The target is ribonuclease HII from Dinoroseobacter shibae, a member of an enzyme family that cleaves RNA in RNA–DNA hybrids. The binding site is a largely helical surface beside an exposed strand, with small nonpolar side chains interspersed among charged ones.

Target sequence: MSRPHFQFETDLAARGYLRIAGVDEVGRGPLAGPVMAAAVVLDPGAIPEGLNDSKQVTAKRREALAAQLAQVAQVGVGVAEVAEIDRLNIRRAAHLAMLRALDALPAPPDMALIDGRDRPDDLPCAAHAIIKGDTKSLSIAAASIVAKVARDRVMTALAAEFPGYGWETNAGYPTQAHRAALLDIGVSPHHRRSFRPVHNILYQEK

Starting 64-residue minibinder: MTYVYRFADGAEIEFDDDAQIVEFTLPGPDGEPVPIALVRYRDLDTDEWKMVMFRRDPDGLRRR

Predicted structure:
């Protein structure tokens, strides 16, 4: 029953931090497409109601929140492509997406509230990792919403180029339909070759 | 060729014609369509690729 709050941000502002960004990633689990992250700096006077983890709200409400955030907040989006996921690994690629999201903000933050257990290396500012941060920090909840909406739109565009995998609905996640399509159609350029289900098809697991 | 994309909050980005721009609408709080741009562009000062998502100003794209 927890609801994210603005206390982390308020406490940090009292300590002199002026630009506090919430950061969250999306897309670690899919078999296809990029991992993405968002960085969001909220205006305390214009916080949309109902900011929760993107998975807890309906798709229509999530889109409405993202539209409000695009108007009233500062937003940066970061992407780590499939080739980068395969070269690094999914954990490091997600961290790279977070770094890129922070870099894309219109002005650099002086504090980042990062969803998760640990923080990326080499961040451009001070940072706190907050376990289940999207349920605790309104800034991280906002980042969760933006990241999900942005990635869903990327996956919809990819579905138009590579139809048949169901990416327009499954966003590249390993649903039954996606796994069946992999066996039937084969691996696309957007599949994560380092992920076991894709690797096994490419190399015929012995 | 250089373009400037102006967002509804007055923010601007400058980029060459190699940018990737995806425009779409999202439903606003009362159901009205809100124009959004998701722009992947190369920062002309740092030569790094960046991506932003902003409400699109209807008259925001212009050639520099």
């Amino acid at each position: 029953m927890s609801r994210p709050h603005f206390q982390f941000e308020t406490d940090l502002a009292a300590r002199g931090y002026l630009r506090i960004a919430g950061v969250d990633e999306v897309g670690r689990g899919p078999l296809a497409g990029p991992v993405m992250a968002a960085a969001v700096v909220l205006d305390p006077g214009a916080i949309p109601e109902g900011l929760n983890d993107s998975k807890q709200v309906t798709a229509k409400r999530r889109e409405a929140l993202a539209a409000q955030l695009a108007q009233v907040a500062q937003v940066g989006v970061g992407v780590a492509e499939v080739a980068e996921i395969d070269r690094l690994n999914i954990r490091r690629a997600a961290h790279l997406a977070m770094l890129r999201a922070l870099d894309a903000l219109p002005a650099p933050p002086d504090m980042a509230l990062i969803d998760g257990r640990d923080r990326p290396d080499d961040l451009p500012c001070a940072a706190h990792a907050i376990i289940k941060g999207d349920t605790k920090s309104l800034s991280i909840a906002a980042a969760s919403i933006v990241a999900k909406v942005a990635r869903d739109r990327v996956m919809t565009a990819l579905a138009a180029e590579f139809p048949g995998y169901g990416w327009e609905t499954n966003a590249g996640y390993p649903t039954q339909a996606h796994r069946a399509a992999l066996l039937d159609i084969g691996v696309s350029p957007h599949h994560r070759r380092s992920f076991r289900p894709v690797h096994n098809i490419l190399y015929q697991e012995k | 060729m250089t373009y400037v994309y102006r967002f509804a909050d007055g923010a601007e980005i400058e980029f060459d014609d190699d940018a990737q721009i995806v425009e779409f609408t999202l439903p606003g709080p009362d159901g009205e369509p809100v124009p959004i741009a998701l722009v992947r562009y190369r920062d002309l000062d740092t030569d790094e690729w960046k991506m932003v998502m902003f409400r699109r100003d209807p008259d925001g794209l212009r050639r520099r």

Binder Leu26 lies against target Glu63, Ala66, Ala67 and Val149, while the binder's fifth strand forms a backbone hydrogen bond with the target's strand at Val77. All structures and binding effects described here come from computation, not experiment. Each mutant carries substitutions in the binder and is compared with its parent, the best design up to that point.

## Mutant 1: Met53Phe

Met53, in the binder's fifth strand, rests against target Val146. Met53Phe is expected to lower affinity for the target. The mutant cannot be placed reliably, but a rigid ring may fit this parent's interface less easily than flexible methionine does.

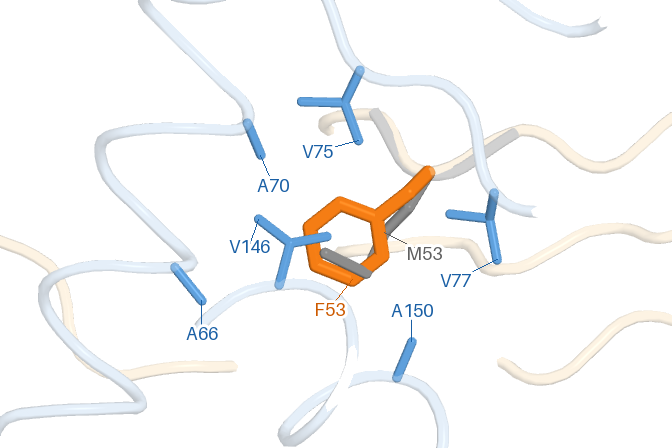
Met53Phe, with the old side chain in gray, the new one in orange and target residues including Val75, Val146 and Ala150 in blue. Throughout, dashed lines are the polar contacts of just the one model drawn; the discussion ignores those that don't recur across predictions.

## Mutant 2: Phe54Val

The next binder residue, Phe54, only grazes target Ala70. Phe54Val is predicted to be neutral for binding and is not kept. No dependable structure is available, though the result suggests that the ring contributes little.

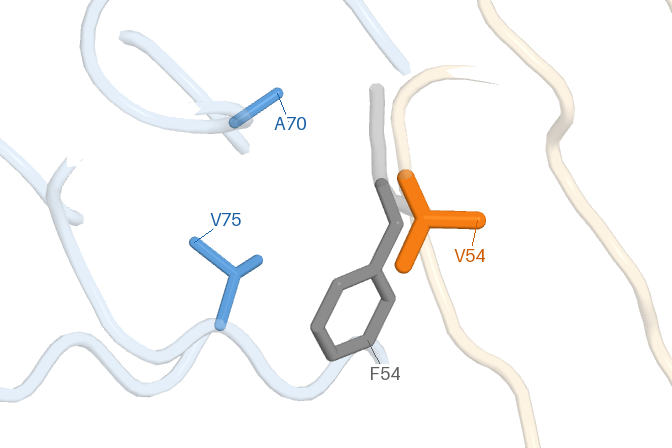
Phe54Val near target Ala70 and Val75.

## Mutant 3: Phe24Glu

Phe24, in the binder's third strand, lies against target Arg153. Following Phe24Glu, modelled binding is essentially unaltered, and the parent stays. The new geometry is uncertain; attraction between glutamate and arginine might offset the lost aromatic contact.

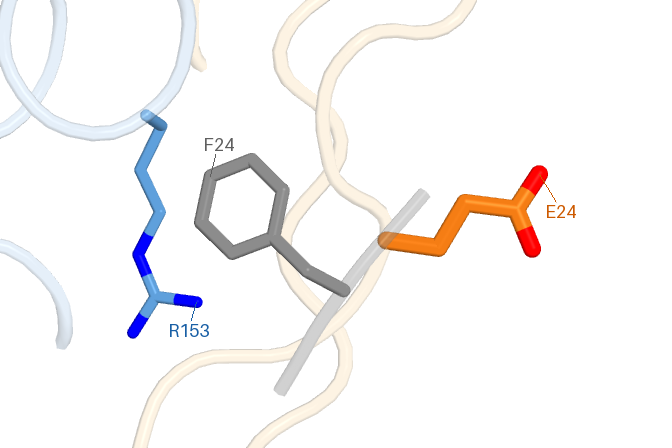
Phe24Glu beside target Arg153.

## Mutant 4: Pro29Leu

Pro29 sits in a binder loop and contacts target Gln68. In the prediction, Pro29Leu appears to compromise binding. The leucine's contacts cannot be assigned with confidence. Proline restricts the backbone, so its removal may loosen the loop.

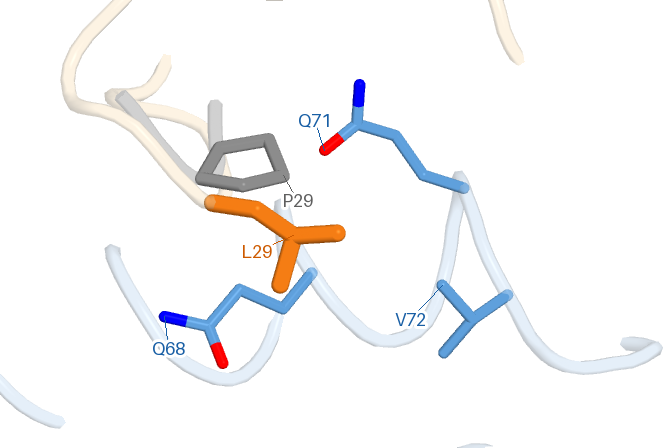
Pro29Leu near target Gln68, Gln71 and Val72, with the old binder superimposed on the new pose.

## Mutant 5: Glu48Arg

Glu48, in the binder's fifth strand, lies close to target Asp103, which is also negatively charged. Glu48Arg is expected to raise affinity for the target. The arginine forms a salt bridge with Asp103, so the gain probably comes from turning repulsion into attraction. This mutant becomes the parent.

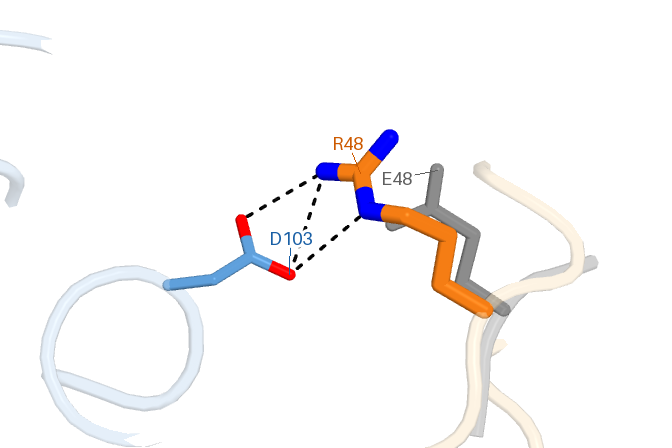
Glu48Arg beside target Asp103.

## Mutant 6: Phe24Glu and Met51Leu

Binder Phe24 contacts target Arg153, while binder Met51 covers target Val77 and Val79 and shares a backbone hydrogen bond with Val77. Phe24Glu with Met51Leu is predicted to be strongly unfavorable for binding, and no trustworthy arrangement emerges. Phe24Glu was neutral in the earlier parent, which casts suspicion on the shorter, branched leucine, but Met51Leu is not tested alone.

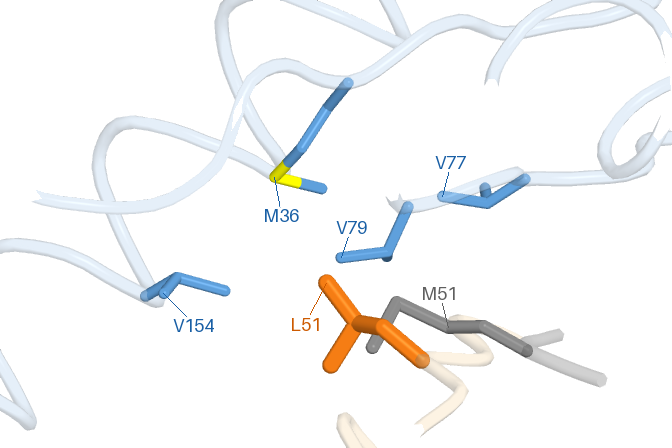
Met51Leu among target Met36, Val77, Val79 and Val154.

## Mutant 7: Lys50His

In this parent, Lys50 of the binder's fifth strand leans on target Asp103 and Ala104. Following Lys50His, computed binding is sharply reduced. The complex is poorly defined, but histidine is shorter and mostly uncharged, and may complement the aspartate less well.

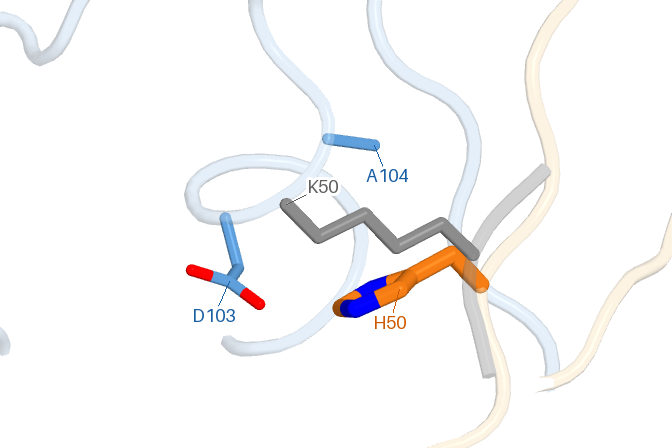
Lys50His near target Asp103 and Ala104.

## Mutant 8: Ala11Phe and Pro27Glu

Ala11, in the binder's second strand, has no consistent target contact, and Pro27, in its third, touches target Glu63. In the model, Ala11Phe with Pro27Glu appears to boost binding. Binder Phe11 reaches target Pro106. Binder Glu27 forms a salt bridge with target Lys60 and hydrogen-bonds through its backbone to target Glu63 and the backbone of Ala64, which binder Pro29 now also touches.

Replacing proline frees a backbone NH as well as adding a charge, which plausibly helps, although this mutant does not separate the two substitutions. Both are carried forward.

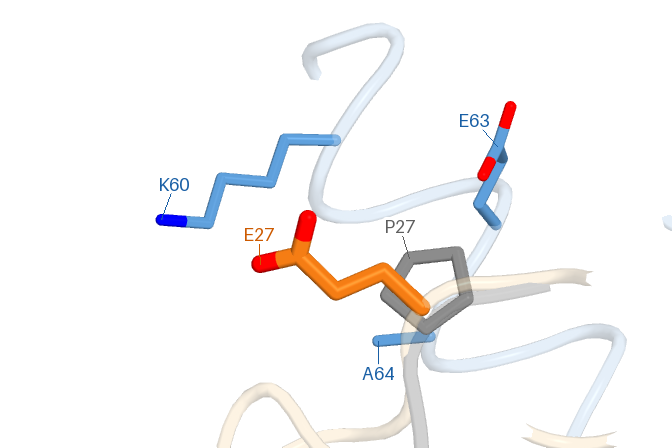
Pro27Glu with target Lys60, Glu63 and Ala64.

## Mutant 9: Phe54Arg

Binder Phe54 still makes only marginal contact with target Ala70. Phe54Arg is expected to raise affinity substantially. The arginine merely brushes target Pro106, so direct contacts do not explain the gain. Since valine was neutral here in an earlier parent, charge or solvation may matter more than removal of the ring. Arg54 joins the parent.

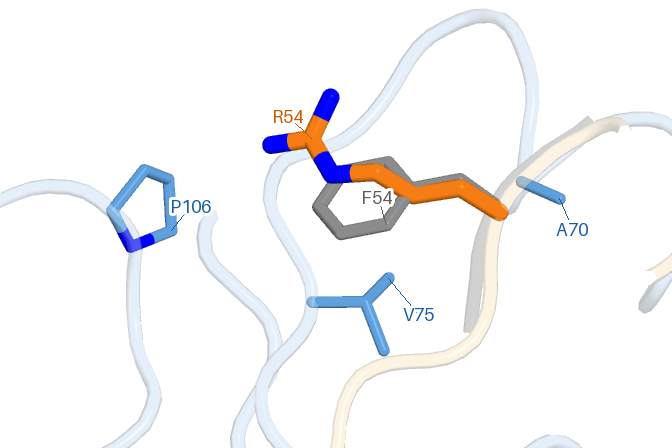
Phe54Arg near target Ala70, Val75 and Pro106.

## Mutant 10: Phe24Tyr and Arg48His

Binder Phe24 rests on target Arg153, and binder Arg48 pairs with target Asp103. Phe24Tyr with Arg48His is computed to be highly unfavorable for binding. The mutant has no reliable placement. Loss of the positive charge is a plausible cause, but an effect of the tyrosine hydroxyl cannot be excluded.

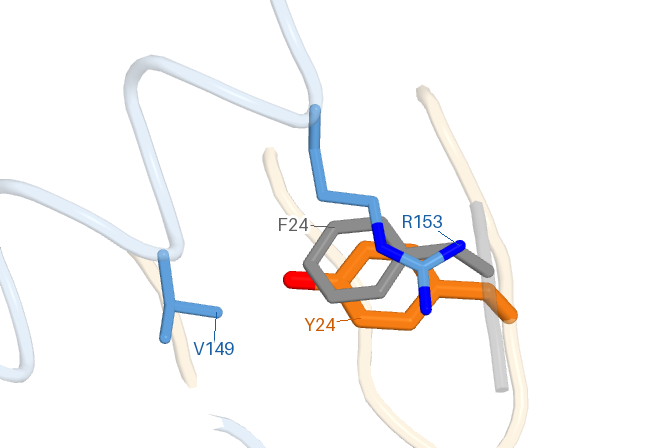
Phe24Tyr beside target Val149 and Arg153.

## Mutant 11: Met51Trp

Binder Met51 lies over target Val77 and Val79, its backbone bonded to that of Val77. Following Met51Trp, predicted binding is about the same, and the parent is retained. The tryptophan contacts target Val79 and Glu81 and hydrogen-bonds to the latter, while binder Met53 takes up contact with target Val77. The backbone bond to Val77 disappears, as do the links from binder Glu27 to target Lys60 and Ala64. Gains and losses seem to cancel.

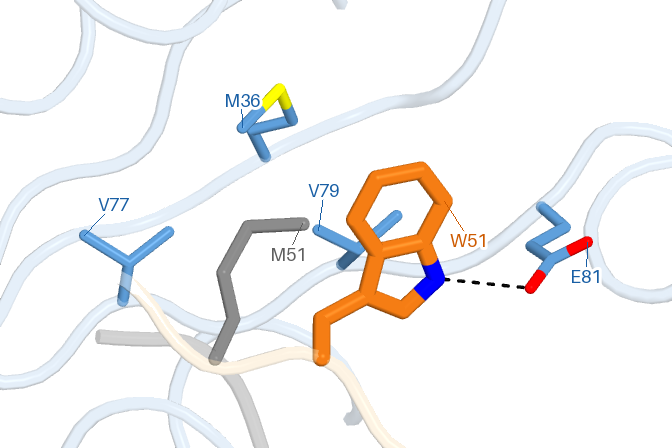
Met51Trp among target Met36, Val77, Val79 and Glu81.

## Mutant 12: Met53Phe

Binder Met53 now touches target Val146 and Ala150. In this background, Met53Phe appears neutral for modelled binding and is not adopted. The ring keeps both contacts and adds target Ala70, Val75 and Val149, but binder Glu27 loses its salt bridge to target Lys60. The same substitution was unfavorable in the starting design, so tolerance of the ring probably depends on the surrounding interface.

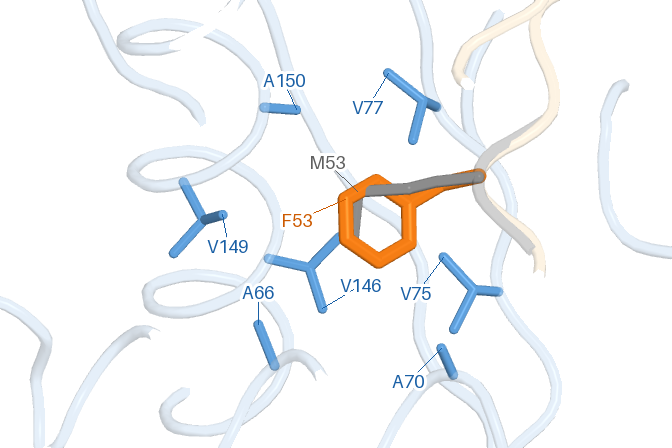
Met53Phe among target residues including Ala70, Val75, Val146, Val149 and Ala150.

## Mutant 13: Thr25Arg

Thr25, in the binder's third strand, hydrogen-bonds through its backbone to target Arg153. Thr25Arg is expected to leave affinity intact, and the parent is unchanged. The bond persists, and binder Glu27 gains packing against target Lys60. A contact made by the main chain presumably depends little on the side chain.

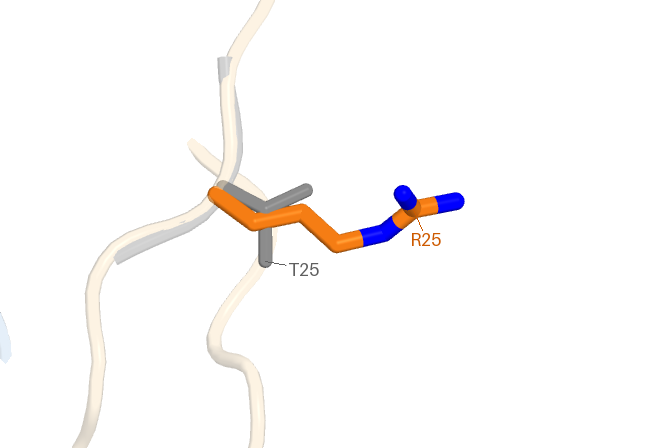
Thr25Arg, with no target residue near enough to be drawn.

## Mutant 14: Lys50Asn

Binder Lys50 is now only in light contact with target Asp103 and Ala104. Lys50Asn is predicted to be markedly unfavorable for binding. The asparagine holds no steady contact, and although some packing is gained elsewhere, binder Thr25, Leu26 and Glu27 lose interactions with target Arg153, Val149 and Lys60, respectively. Together with Lys50His, this suggests that a long, positive side chain matters here even without tight contact.

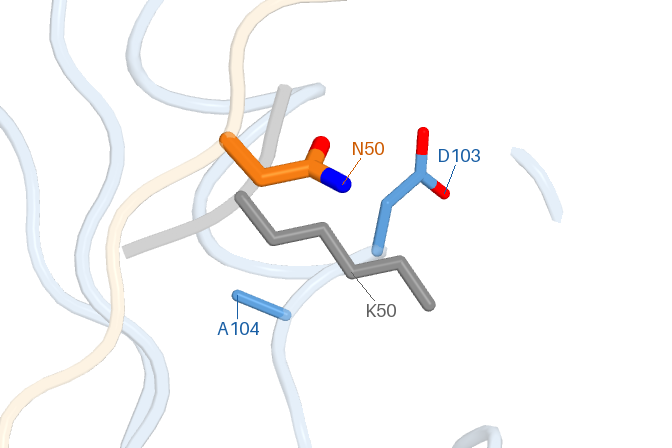
Lys50Asn near target Asp103 and Ala104.

## Mutant 15: Gly28Met and Arg48Tyr

Gly28, in the binder's third strand, skims target Ala64 and Ala67, and binder Arg48 bridges to target Asp103. Following Gly28Met and Arg48Tyr, computed binding is greatly reduced. The methionine meets target Ala67 and Gln68, and the tyrosine lies against target Arg100 in place of the salt bridge. Other contacts shift, with binder Leu26 leaving target Val149. Either the lost charge or the added bulk at the glycine could be responsible.

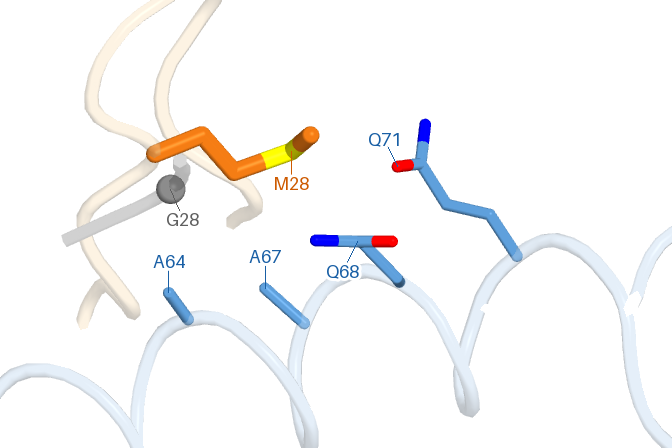
Gly28Met near target Ala64, Ala67, Gln68 and Gln71.

## Mutant 16: Glu27Pro and Met51Trp

Binder Glu27 engages target Lys60 and the Ala64 backbone, while binder Met51 engages target Val77 and Val79. In the prediction, Glu27Pro with Met51Trp appears to compromise binding severely. The proline touches only target Glu63, the tryptophan again meets target Val79 and Glu81, and binder Arg48 loses its salt bridge. Because Met51Trp alone is neutral in this parent, the result implicates the proline, which lacks both charge and a backbone NH, at least in this combination.

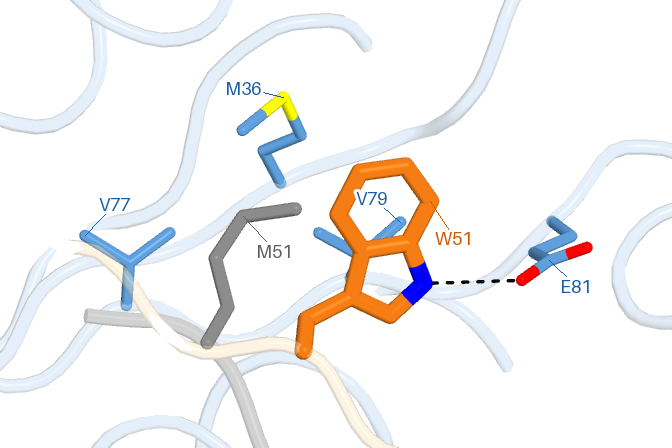
Met51Trp in the double mutant, with target Met36, Val77, Val79 and Glu81.

## Mutant 17: Arg40His

Arg40, in the binder's fourth strand, forms a salt bridge with target Glu81. Arg40His is expected to leave affinity roughly intact and is not kept. The histidine contacts target Val79 and Glu81, with a hydrogen bond to the latter. Binder Met51 loses its backbone bond, and binder Lys50 replaces Arg48 as the partner of target Asp103. The new interactions probably compensate for those lost.

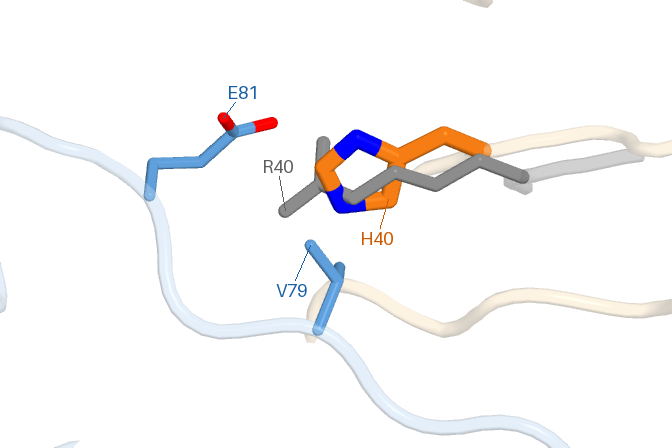
Arg40His beside target Val79 and Glu81.

## Mutant 18: Phe24Asp and Met51Val

Binder Phe24 contacts target Arg153, and binder Met51 spans target Val77 and Val79. Phe24Asp with Met51Val is predicted to be very unfavorable for binding. The new contacts cannot be established. As in mutant 6, shortening both side chains may remove too much nonpolar contact, though the share of each is unknown.

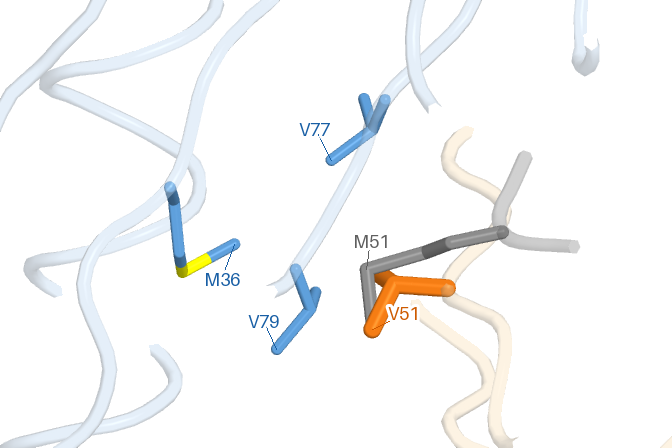
Met51Val near target Met36, Val77 and Val79.

## Final design

The highest-ranked design is mutant 9, which carries Ala11Phe, Pro27Glu, Glu48Arg and Phe54Arg and is predicted to bind far better than the starting design.

Final sequence: MTYVYRFADGFEIEFDDDAQIVEFTLEGPDGEPVPIALVRYRDLDTDRWKMVMRRRDPDGLRRR

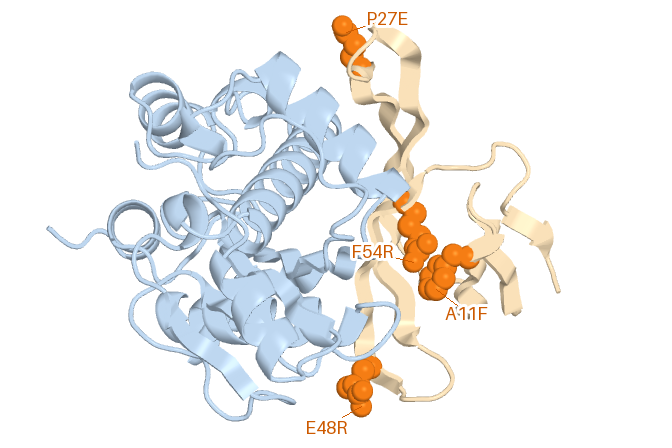
The final complex, with the target in pale blue, the binder in pale orange and side chains that differ from the start as orange spheres.

## What the target favors

The predictions favor a nonpolar interface built on binder Leu26 against target Ala66, Ala67 and Val149, binder Met51 against target Val77 and Val79, and binder Met53 against target Val146 and Ala150. Methionine suffices at binder positions 51 and 53, where aromatic replacements bring no net gain. Binder Phe24 covers target Arg153; glutamate alone is tolerated there in the starting design, but every double mutant that alters it fares much worse.

Around these contacts, the predictions favor complementary charge: binder Arg48 and Lys50 near target Asp103, and glutamate over proline at binder position 27, although its salt bridge to target Lys60 can be lost without evident cost. They also favor proline at binder position 29 and, for reasons the contacts leave open, arginine at 54. Binder positions 25 and 40 each tolerate the replacement tried. The changes to avoid are loss of positive charge at binder position 48 or 50, proline at 27, and shorter side chains at 24 and 51 together.